# Fitting a nanobody to the helices of Alba

An arginine projects from a helix of Alba, an archaeal DNA/RNA-binding protein. It offers a binder a positive charge, hydrogen-bond donors and a long hydrocarbon stem, all close to a nonpolar patch of methionine and phenylalanine.

The target sequence: MAEESQVMIGKKPVMNYVVACLTAFNSGAKRVVVKARGRSISRAVDVVELLRRAFLKDLNIEKIEIGTQEMSSPDRPKTNVSTIEISLTKKE

The starting nanobody (VHH): EVKLVESGGGLVQPGGSLRLSCAASGSISSIVATGWYRQTPGKQRDLVADITFIGIINYGDSVKGRFTISRDNTKNTVYLQMNSLKPEDTAVYYCYGLSYYLRDYWGQGTQVTVSS

Folding the sequences together gives this model.
Amino acid sequence: MAEESQVMIGKKPVMNYVVACLTAFNSGAKRVVVKARGRSISRAVDVVELLRRAFLKDLNIEKIEIGTQEMSSPDRPKTNVSTIEISLTKKE
Amino acid sequence: EVKLVESGGGLVQPGGSLRLSCAASGSISSIVATGWYRQTPGKQRDLVADITFIGIINYGDSVKGRFTISRDNTKNTVYLQMNSLKPEDTAVYYCYGLSYYLRDYWGQGTQVTVSS
Repeated sequence: MAEESQVMIGKKPVMNYVVACLTAFNSGAKRVVVKARGRSISRAVDVVELLRRAFLKDLNIEKIEIGTQEMSSPDRPKTNVSTIEISLTKKE
Repeated sequence: EVKLVESGGGLVQPGGSLRLSCAASGSISSIVATGWYRQTPGKQRDLVADITFIGIINYGDSVKGRFTISRDNTKNTVYLQMNSLKPEDTAVYYCYGLSYYLRDYWGQGTQVTVSS
């Protein structure tokens, strides 16, 4: 039973990530951190808003952190990408 | 595009029962939650009950234990069984749908009046 669980938003349907967050809370997580980079940031907000509005009416957005991450790969020059981390808790 | 049509409202005495129906049509596969809100003049719409496509149900505190929401997927219809009705339940009841695009859909509303 994890105190905190992390969900990285990628290219899957937004509902997959909503279910992942729900599963984490149902498994006992006290906090779920939704993370996203670049174009996935909008999707991360969609996931959190769907959770708050439809699935977990008592969801609390504890913290929103934005930033920049340096990204590199063997075949590409280093680039900077925007990031977001949205920390979620349930009201007890 | 989603269309929601309510039925079942009316006048009932305190302690009575009514059953509301909300039939959904159109691009309903995008809908993640369907339910009911109610509104009295001069106030915001308040959640009465909703049900998600995976079966999670929420009730407003004032109706918990008296109202029951259910869904018939073969008819794309959501029902609200309202028992033990009180005068304070008098309101316009709106069917509501939320899509995974975060788009709101509202029915036209049906009046429920609880009066002796």

Numbering runs sequentially along each chain rather than by an antibody scheme. Target residues are always marked as Alba's, and all others belong to the nanobody.

At the start, Tyr96, Leu98 and Asp104 of the CDR3 loop gather around Alba's Arg53, with Leu102 further along the same helix. CDR2 meets Alba's Met15, Phe55 and Lys57, while Val32 of CDR1 rests on Alba's Met15 and Phe55.

Each mutant is made from the template, the best design so far, and compared with it. Every structure, gain, loss and neutral effect here is a computational estimate, not a measurement.

## CDR3 and Alba's arginine

What happens when Y96G and D104E are made together?

Result: The modelled interaction gets weaker. In the template, Tyr96 hydrogen-bonds to Alba's Arg53 and Asp104 forms a salt bridge with it. The mutant cannot be placed reliably, so its contacts are unknown. Glycine removes the hydroxyl and glutamate holds its charge further out, and either could disturb the arrangement.

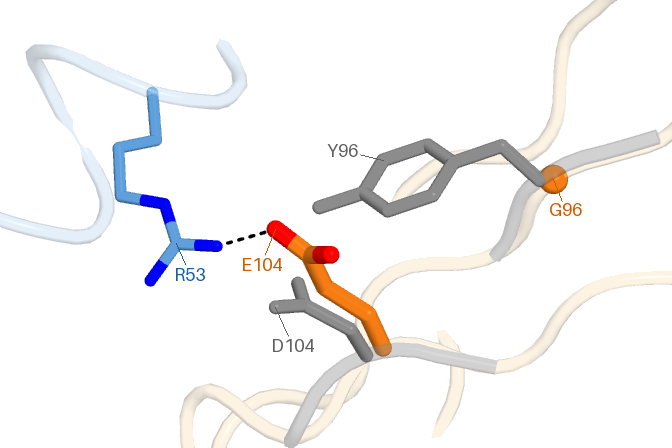
Y96G and D104E beside Alba's Arg53, with old side chains in gray, new ones in orange and target residues in blue. Here and below, any dashes link polar atoms that lie close in one sampled model; the text follows the consensus of the predictions, so the two can differ.

How does Y96Q fare on its own?

Result: It comes out behind in the prediction, with no dependable pose. Glutamine can form hydrogen bonds too, but it is shorter and more flexible than tyrosine. The ring may be what holds a polar group within reach of Alba's Arg53.

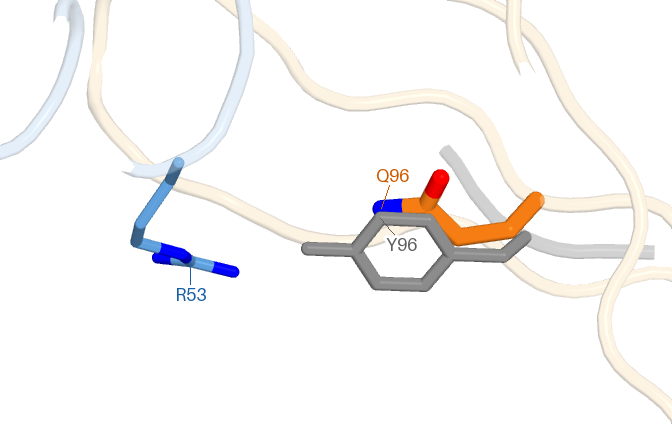
Y96Q next to Alba's Arg53.

## CDR2 and the CDR3 flank

What about N58Q in CDR2 with L102D in CDR3?

Result: This mutant is expected to be a weaker binder. Asn58 lies against Alba's Lys57, and Leu102 against Alba's Asp46, Glu49 and Leu50. The new pose is uncertain. An aspartate near those acidic side chains would probably be repelled, though the glutamine may contribute too.

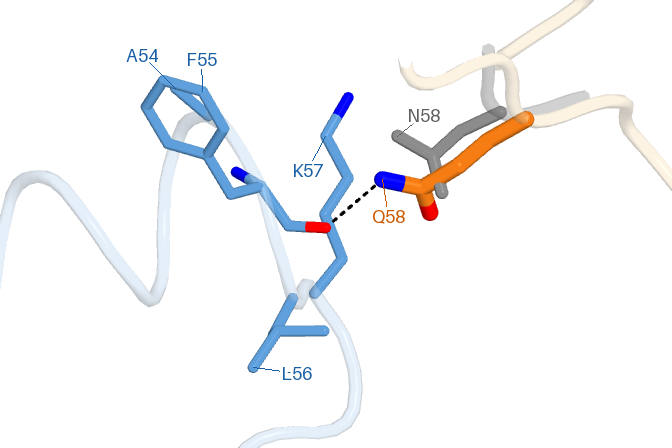
N58Q with Alba's Ala54, Phe55, Leu56 and Lys57.

What does T52Y do in CDR2?

Result: The modelled interaction gets much weaker. Thr52 sits against Alba's Phe55, and with tyrosine there no convincing complex emerges. Pairing aromatic rings can be favorable, but a space that fits threonine may be too tight for it.

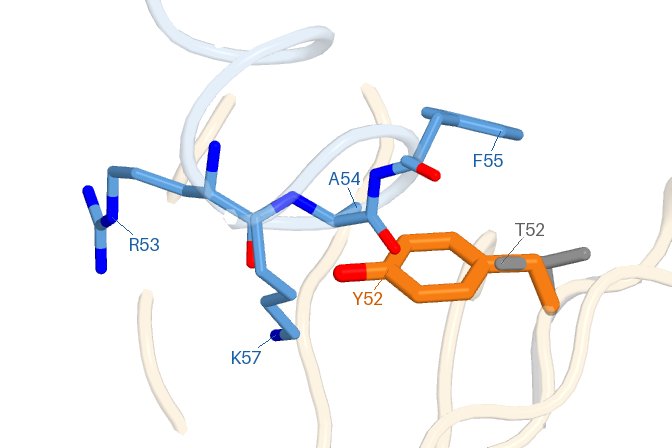
T52Y laid onto the template's pose, near Alba's Arg53, Ala54, Phe55 and Lys57.

How does N58H compare?

Result: It comes out ahead in the prediction and becomes the template. His58 keeps the asparagine's contact with Alba's Lys57 and also reaches Alba's Phe55. Its flat ring plausibly offers more packing surface while staying polar enough for an exposed position.

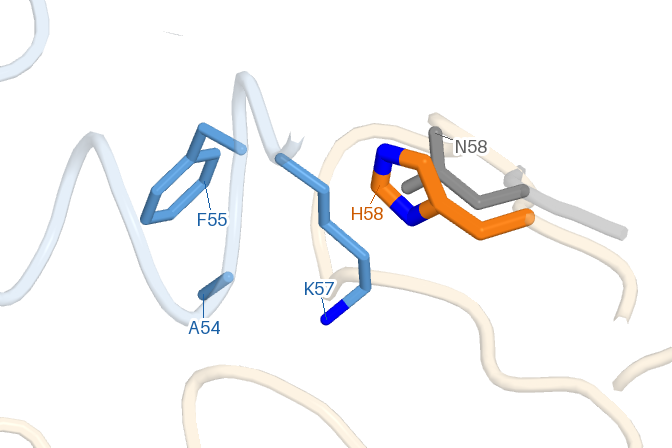
N58H beside Alba's Ala54, Phe55 and Lys57.

What follows from L102A?

Result: A much weaker binder is expected, and the model settles on no clear pose. Alanine probably cannot span Alba's Asp46, Glu49 and Leu50 as leucine does. Even acidic side chains have carbon stems that a nonpolar partner can cover.

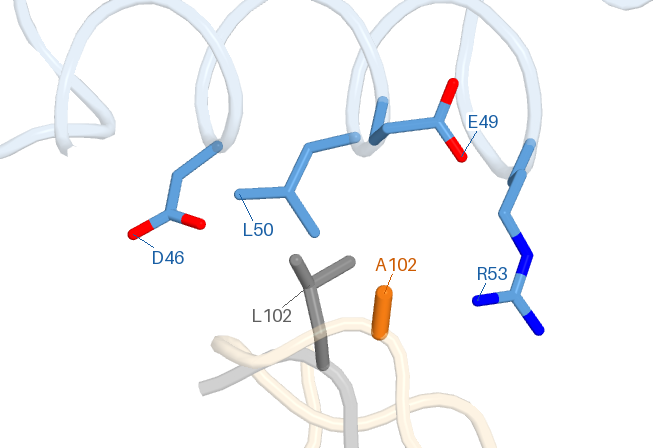
L102A with Alba's Asp46, Glu49, Leu50 and Arg53.

## Around Alba's nonpolar patch

What is the effect of A33L in CDR1 with Y100L in CDR3?

Result: The modelled interaction gets stronger, and both changes enter the template. Ala33 only grazes Alba's Ala54, whereas Leu33 settles onto it. Tyr100 lies on Alba's Met15, while Leu100 in this model just brushes Alba's Leu50. Filling space at position 33 is an appealing explanation, but neither change is tested alone.

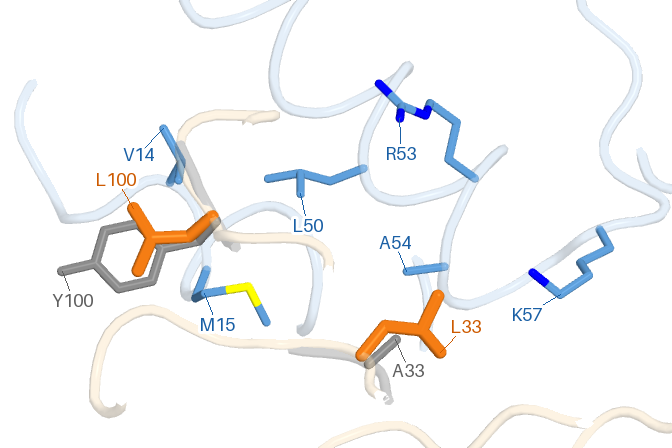
A33L and Y100L among Alba's Val14, Met15, Leu50, Arg53, Ala54 and Lys57.

How does CDR2 respond to F53K and I54S?

Result: The pair comes out behind in the prediction. Phe53 covers Alba's Met15 and Phe55, but Lys53 finds no lasting partner. Ser54 only skims Alba's Phe55, where Ile54 fits closely. Polar side chains seem poorly matched to this greasy surface.

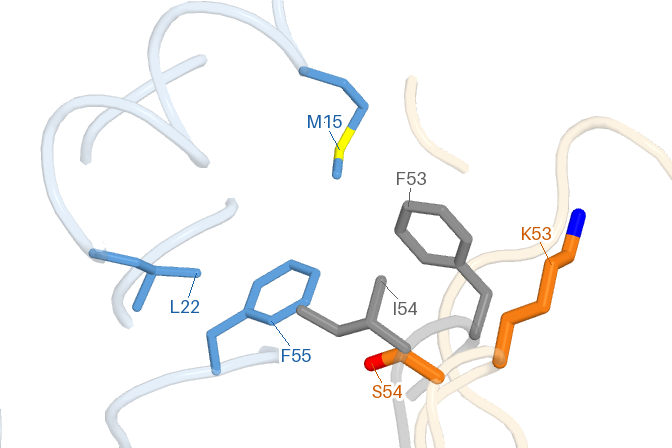
F53K and I54S facing Alba's Met15, Leu22 and Phe55.

What do I56M and S99T do?

Result: The prediction is essentially unchanged, so the template stays. Met56 turns isoleucine's glancing contact with Alba's Phe55 into a fuller one, and Thr99, like serine, hardly reaches Alba's Leu50. More contact does not guarantee a predicted gain.

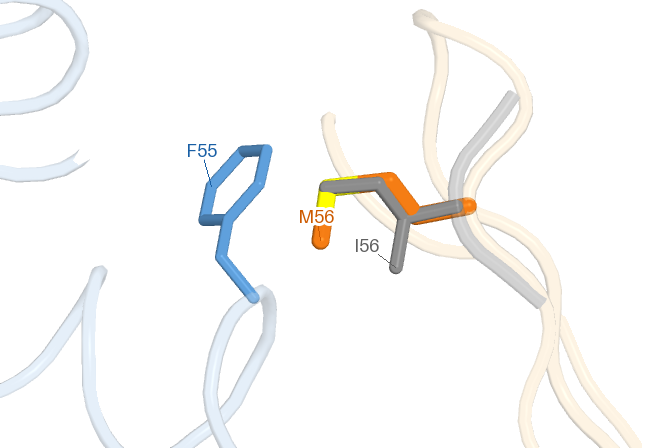
I56M beside Alba's Phe55.

And S99G combined with L100R?

Result: The modelled interaction weakens. Both positions remain in faint contact with Alba's Leu50, and Arg100 also grazes Alba's Val14. These small shifts explain little. Glycine may loosen the loop, or the charge may sit badly among nonpolar neighbors.

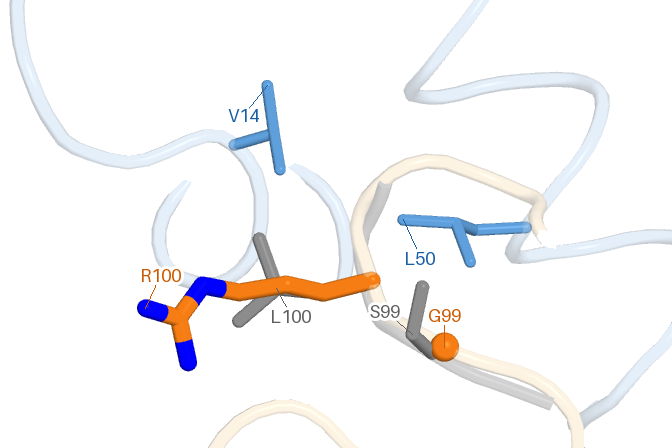
S99G and L100R near Alba's Val14 and Leu50.

## CDR3 along the helix, with CDR2 alongside

Where do I54A and L98W leave the design?

Result: It comes out far behind in the prediction. Ile54 normally touches Alba's Phe55 and Leu98 lies along Alba's Arg53, but the mutant has no trustworthy pose. Alanine could leave a gap, tryptophan could crowd the helix, or both.

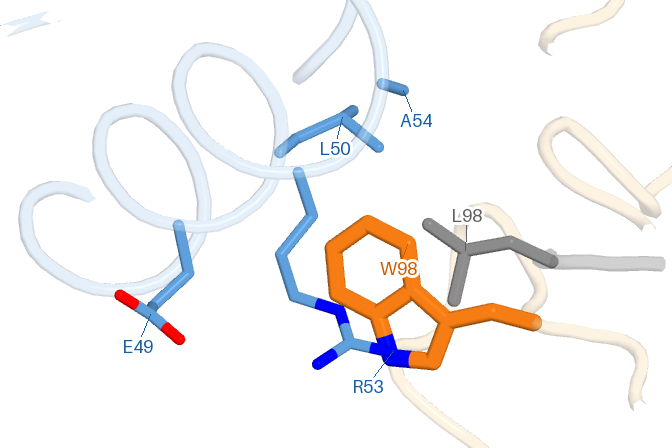
L98W with Alba's Glu49, Leu50, Arg53 and Ala54.

What happens with L98I and L100F?

Result: This mutant is expected to be a much weaker binder. Ile98 keeps leucine's contact with Alba's Arg53, and Phe100 trades a light touch on Alba's Leu50 for packing against Alba's Met15. The contacts do not explain the loss. Isoleucine branches nearer the backbone, which might strain the loop, but that is conjecture.

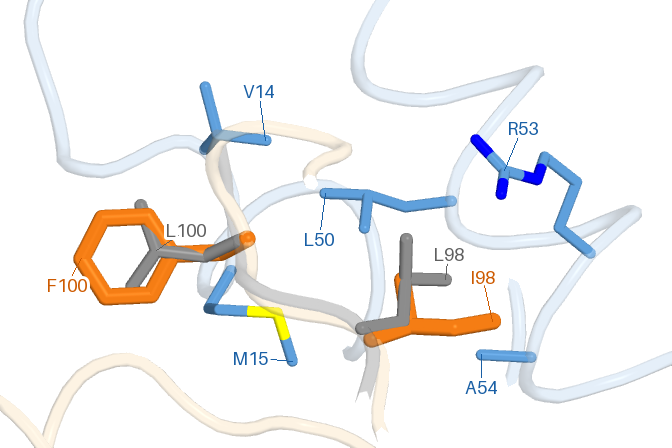
L98I and L100F among Alba's Val14, Met15, Leu50, Arg53 and Ala54.

How do F53P and L98Y perform?

Result: The modelled interaction gets weaker. Tyr98 still lies against Alba's Arg53, while Pro53 gives up phenylalanine's hold on Alba's Met15 and Phe55. Lost nonpolar cover is a plausible cause, although the tyrosine may carry its own cost.

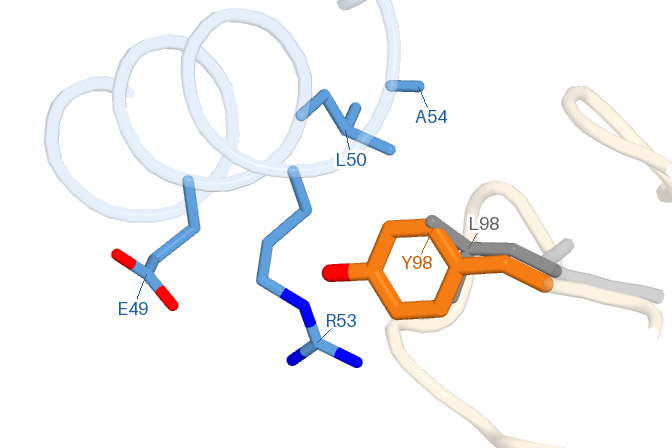
L98Y beside Alba's Glu49, Leu50, Arg53 and Ala54.

What about two tryptophans, L102W and D104W?

Result: The mutant falls far behind in the prediction and cannot be positioned with confidence. Tryptophan cannot reproduce Asp104's salt bridge to Alba's Arg53, and it may be too broad for Leu102's place on Alba's Asp46, Glu49 and Leu50.

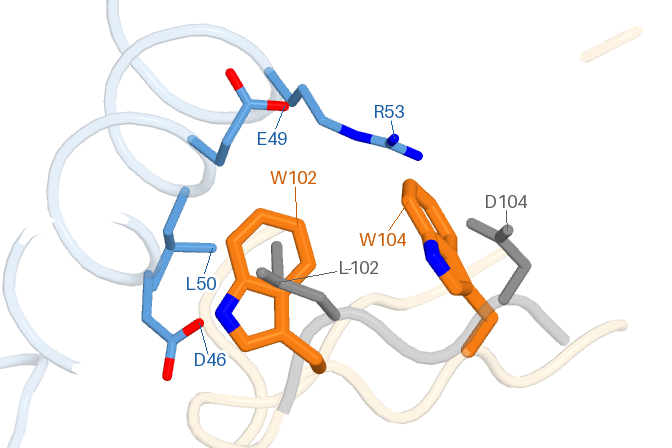
L102W and D104W with Alba's Asp46, Glu49, Leu50 and Arg53.

## The CDR1 and CDR2 side

What if L33A and H58N restore two starting residues?

Result: The modelled interaction becomes much weaker. Ala33 retains only a trace of leucine's contact with Alba's Ala54, while histidine and asparagine at position 58 both meet Alba's Lys57. This supports Leu33 and His58 as a pair without showing how much each contributes.

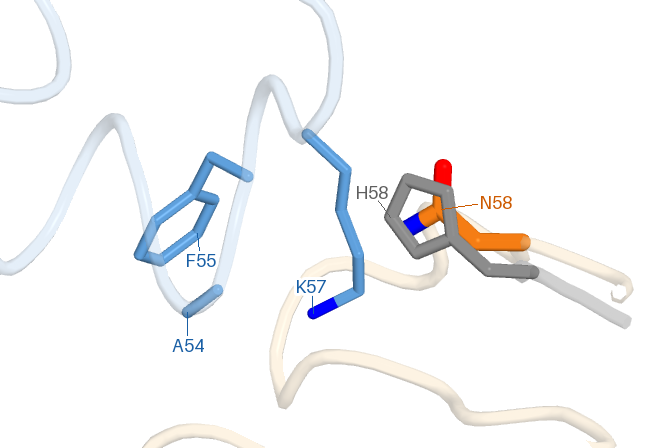
H58N near Alba's Ala54, Phe55 and Lys57.

What comes of F53I with I54L?

Result: A stronger binder is expected, and this mutant becomes the template. Ile53 keeps phenylalanine's contact with Alba's Met15 but lets go of Alba's Phe55. Leu54 stays on that ring and adds Alba's Met15. Both positions remain nonpolar, and the new shapes may share the patch more comfortably.

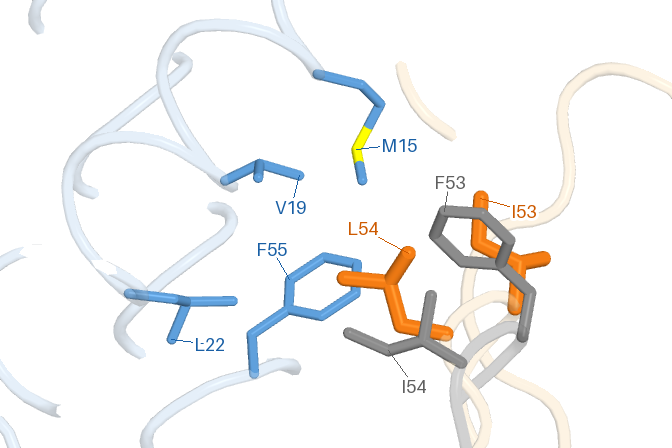
F53I and I54L facing Alba's Met15, Val19, Leu22 and Phe55.

How does CDR1 take L33P?

Result: It lands far behind in the prediction, with no reliable pose. Proline probably lacks leucine's reach to Alba's Ala54. It also restricts the backbone and removes an amide hydrogen, which could distort the local fold.

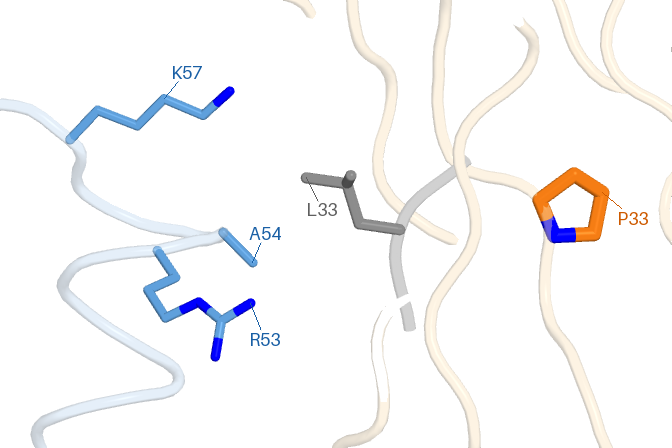
L33P laid onto the template's pose, near Alba's Arg53, Ala54 and Lys57.

What does T34M do next door?

Result: The modelled interaction stays about the same, and the change is not kept. Neither threonine nor methionine makes steady contact with Alba, consistent with a position outside the interface.

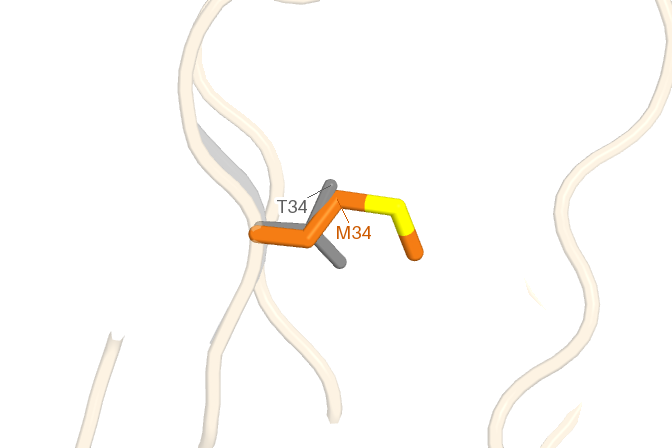
T34M, with no Alba residue close enough to be drawn.

## The whole interface

The best design carries A33L, F53I, I54L, N58H and Y100L. It comes out far ahead of the starting nanobody in the prediction, and its interface is modelled with confidence.

Its sequence: EVKLVESGGGLVQPGGSLRLSCAASGSISSIVLTGWYRQTPGKQRDLVADITILGIIHYGDSVKGRFTISRDNTKNTVYLQMNSLKPEDTAVYYCYGLSLYLRDYWGQGTQVTVSS

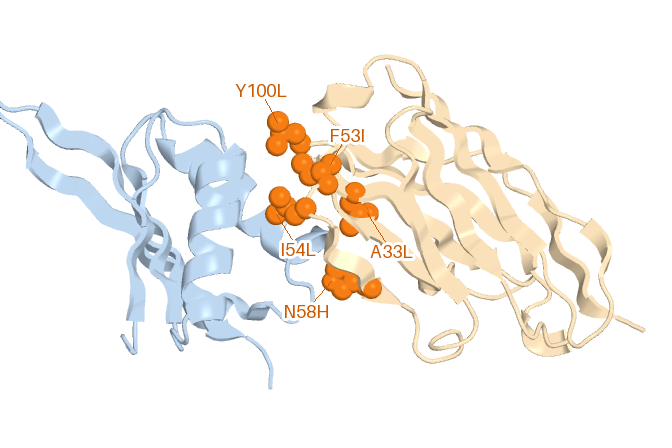
The final complex, with Alba in pale blue, the nanobody in pale orange and side chains that differ from the start as orange spheres.

Some contacts vary between models. In this one, Leu100 rests on Alba's Met15, and His58 packs against Alba's Lys57 without its earlier contact with Alba's Phe55.

What does Alba want from a binder? Around its Arg53, the predictions favor keeping Tyr96 for a hydrogen bond, Leu98 for packing and Asp104 for a salt bridge, with Leu102 covering the adjoining helix surface. The evidence is most direct for Tyr96 and Leu102, since positions 98 and 104 are only changed alongside others.

Over Alba's Met15, Ala54 and Phe55, they favor medium-sized nonpolar side chains: Leu33, Ile53, Leu54 and Leu100, all introduced in pairs. A compact Thr52 and the ring of His58 complete this side. Val32 on Alba's Phe55 and the salt bridge from Asp50 to Alba's Lys57 appear in both the starting and final models, but are never varied.

The predictions argue against polar residues over the nonpolar patch, a negative charge near Alba's Asp46 and Glu49, and proline at nanobody positions 33 or 53. Mutants with a bulky aromatic at 52, 98, 102 or 104 also fall behind. Overall, the models favor snug aliphatic packing beside an undisturbed set of partners for the arginine.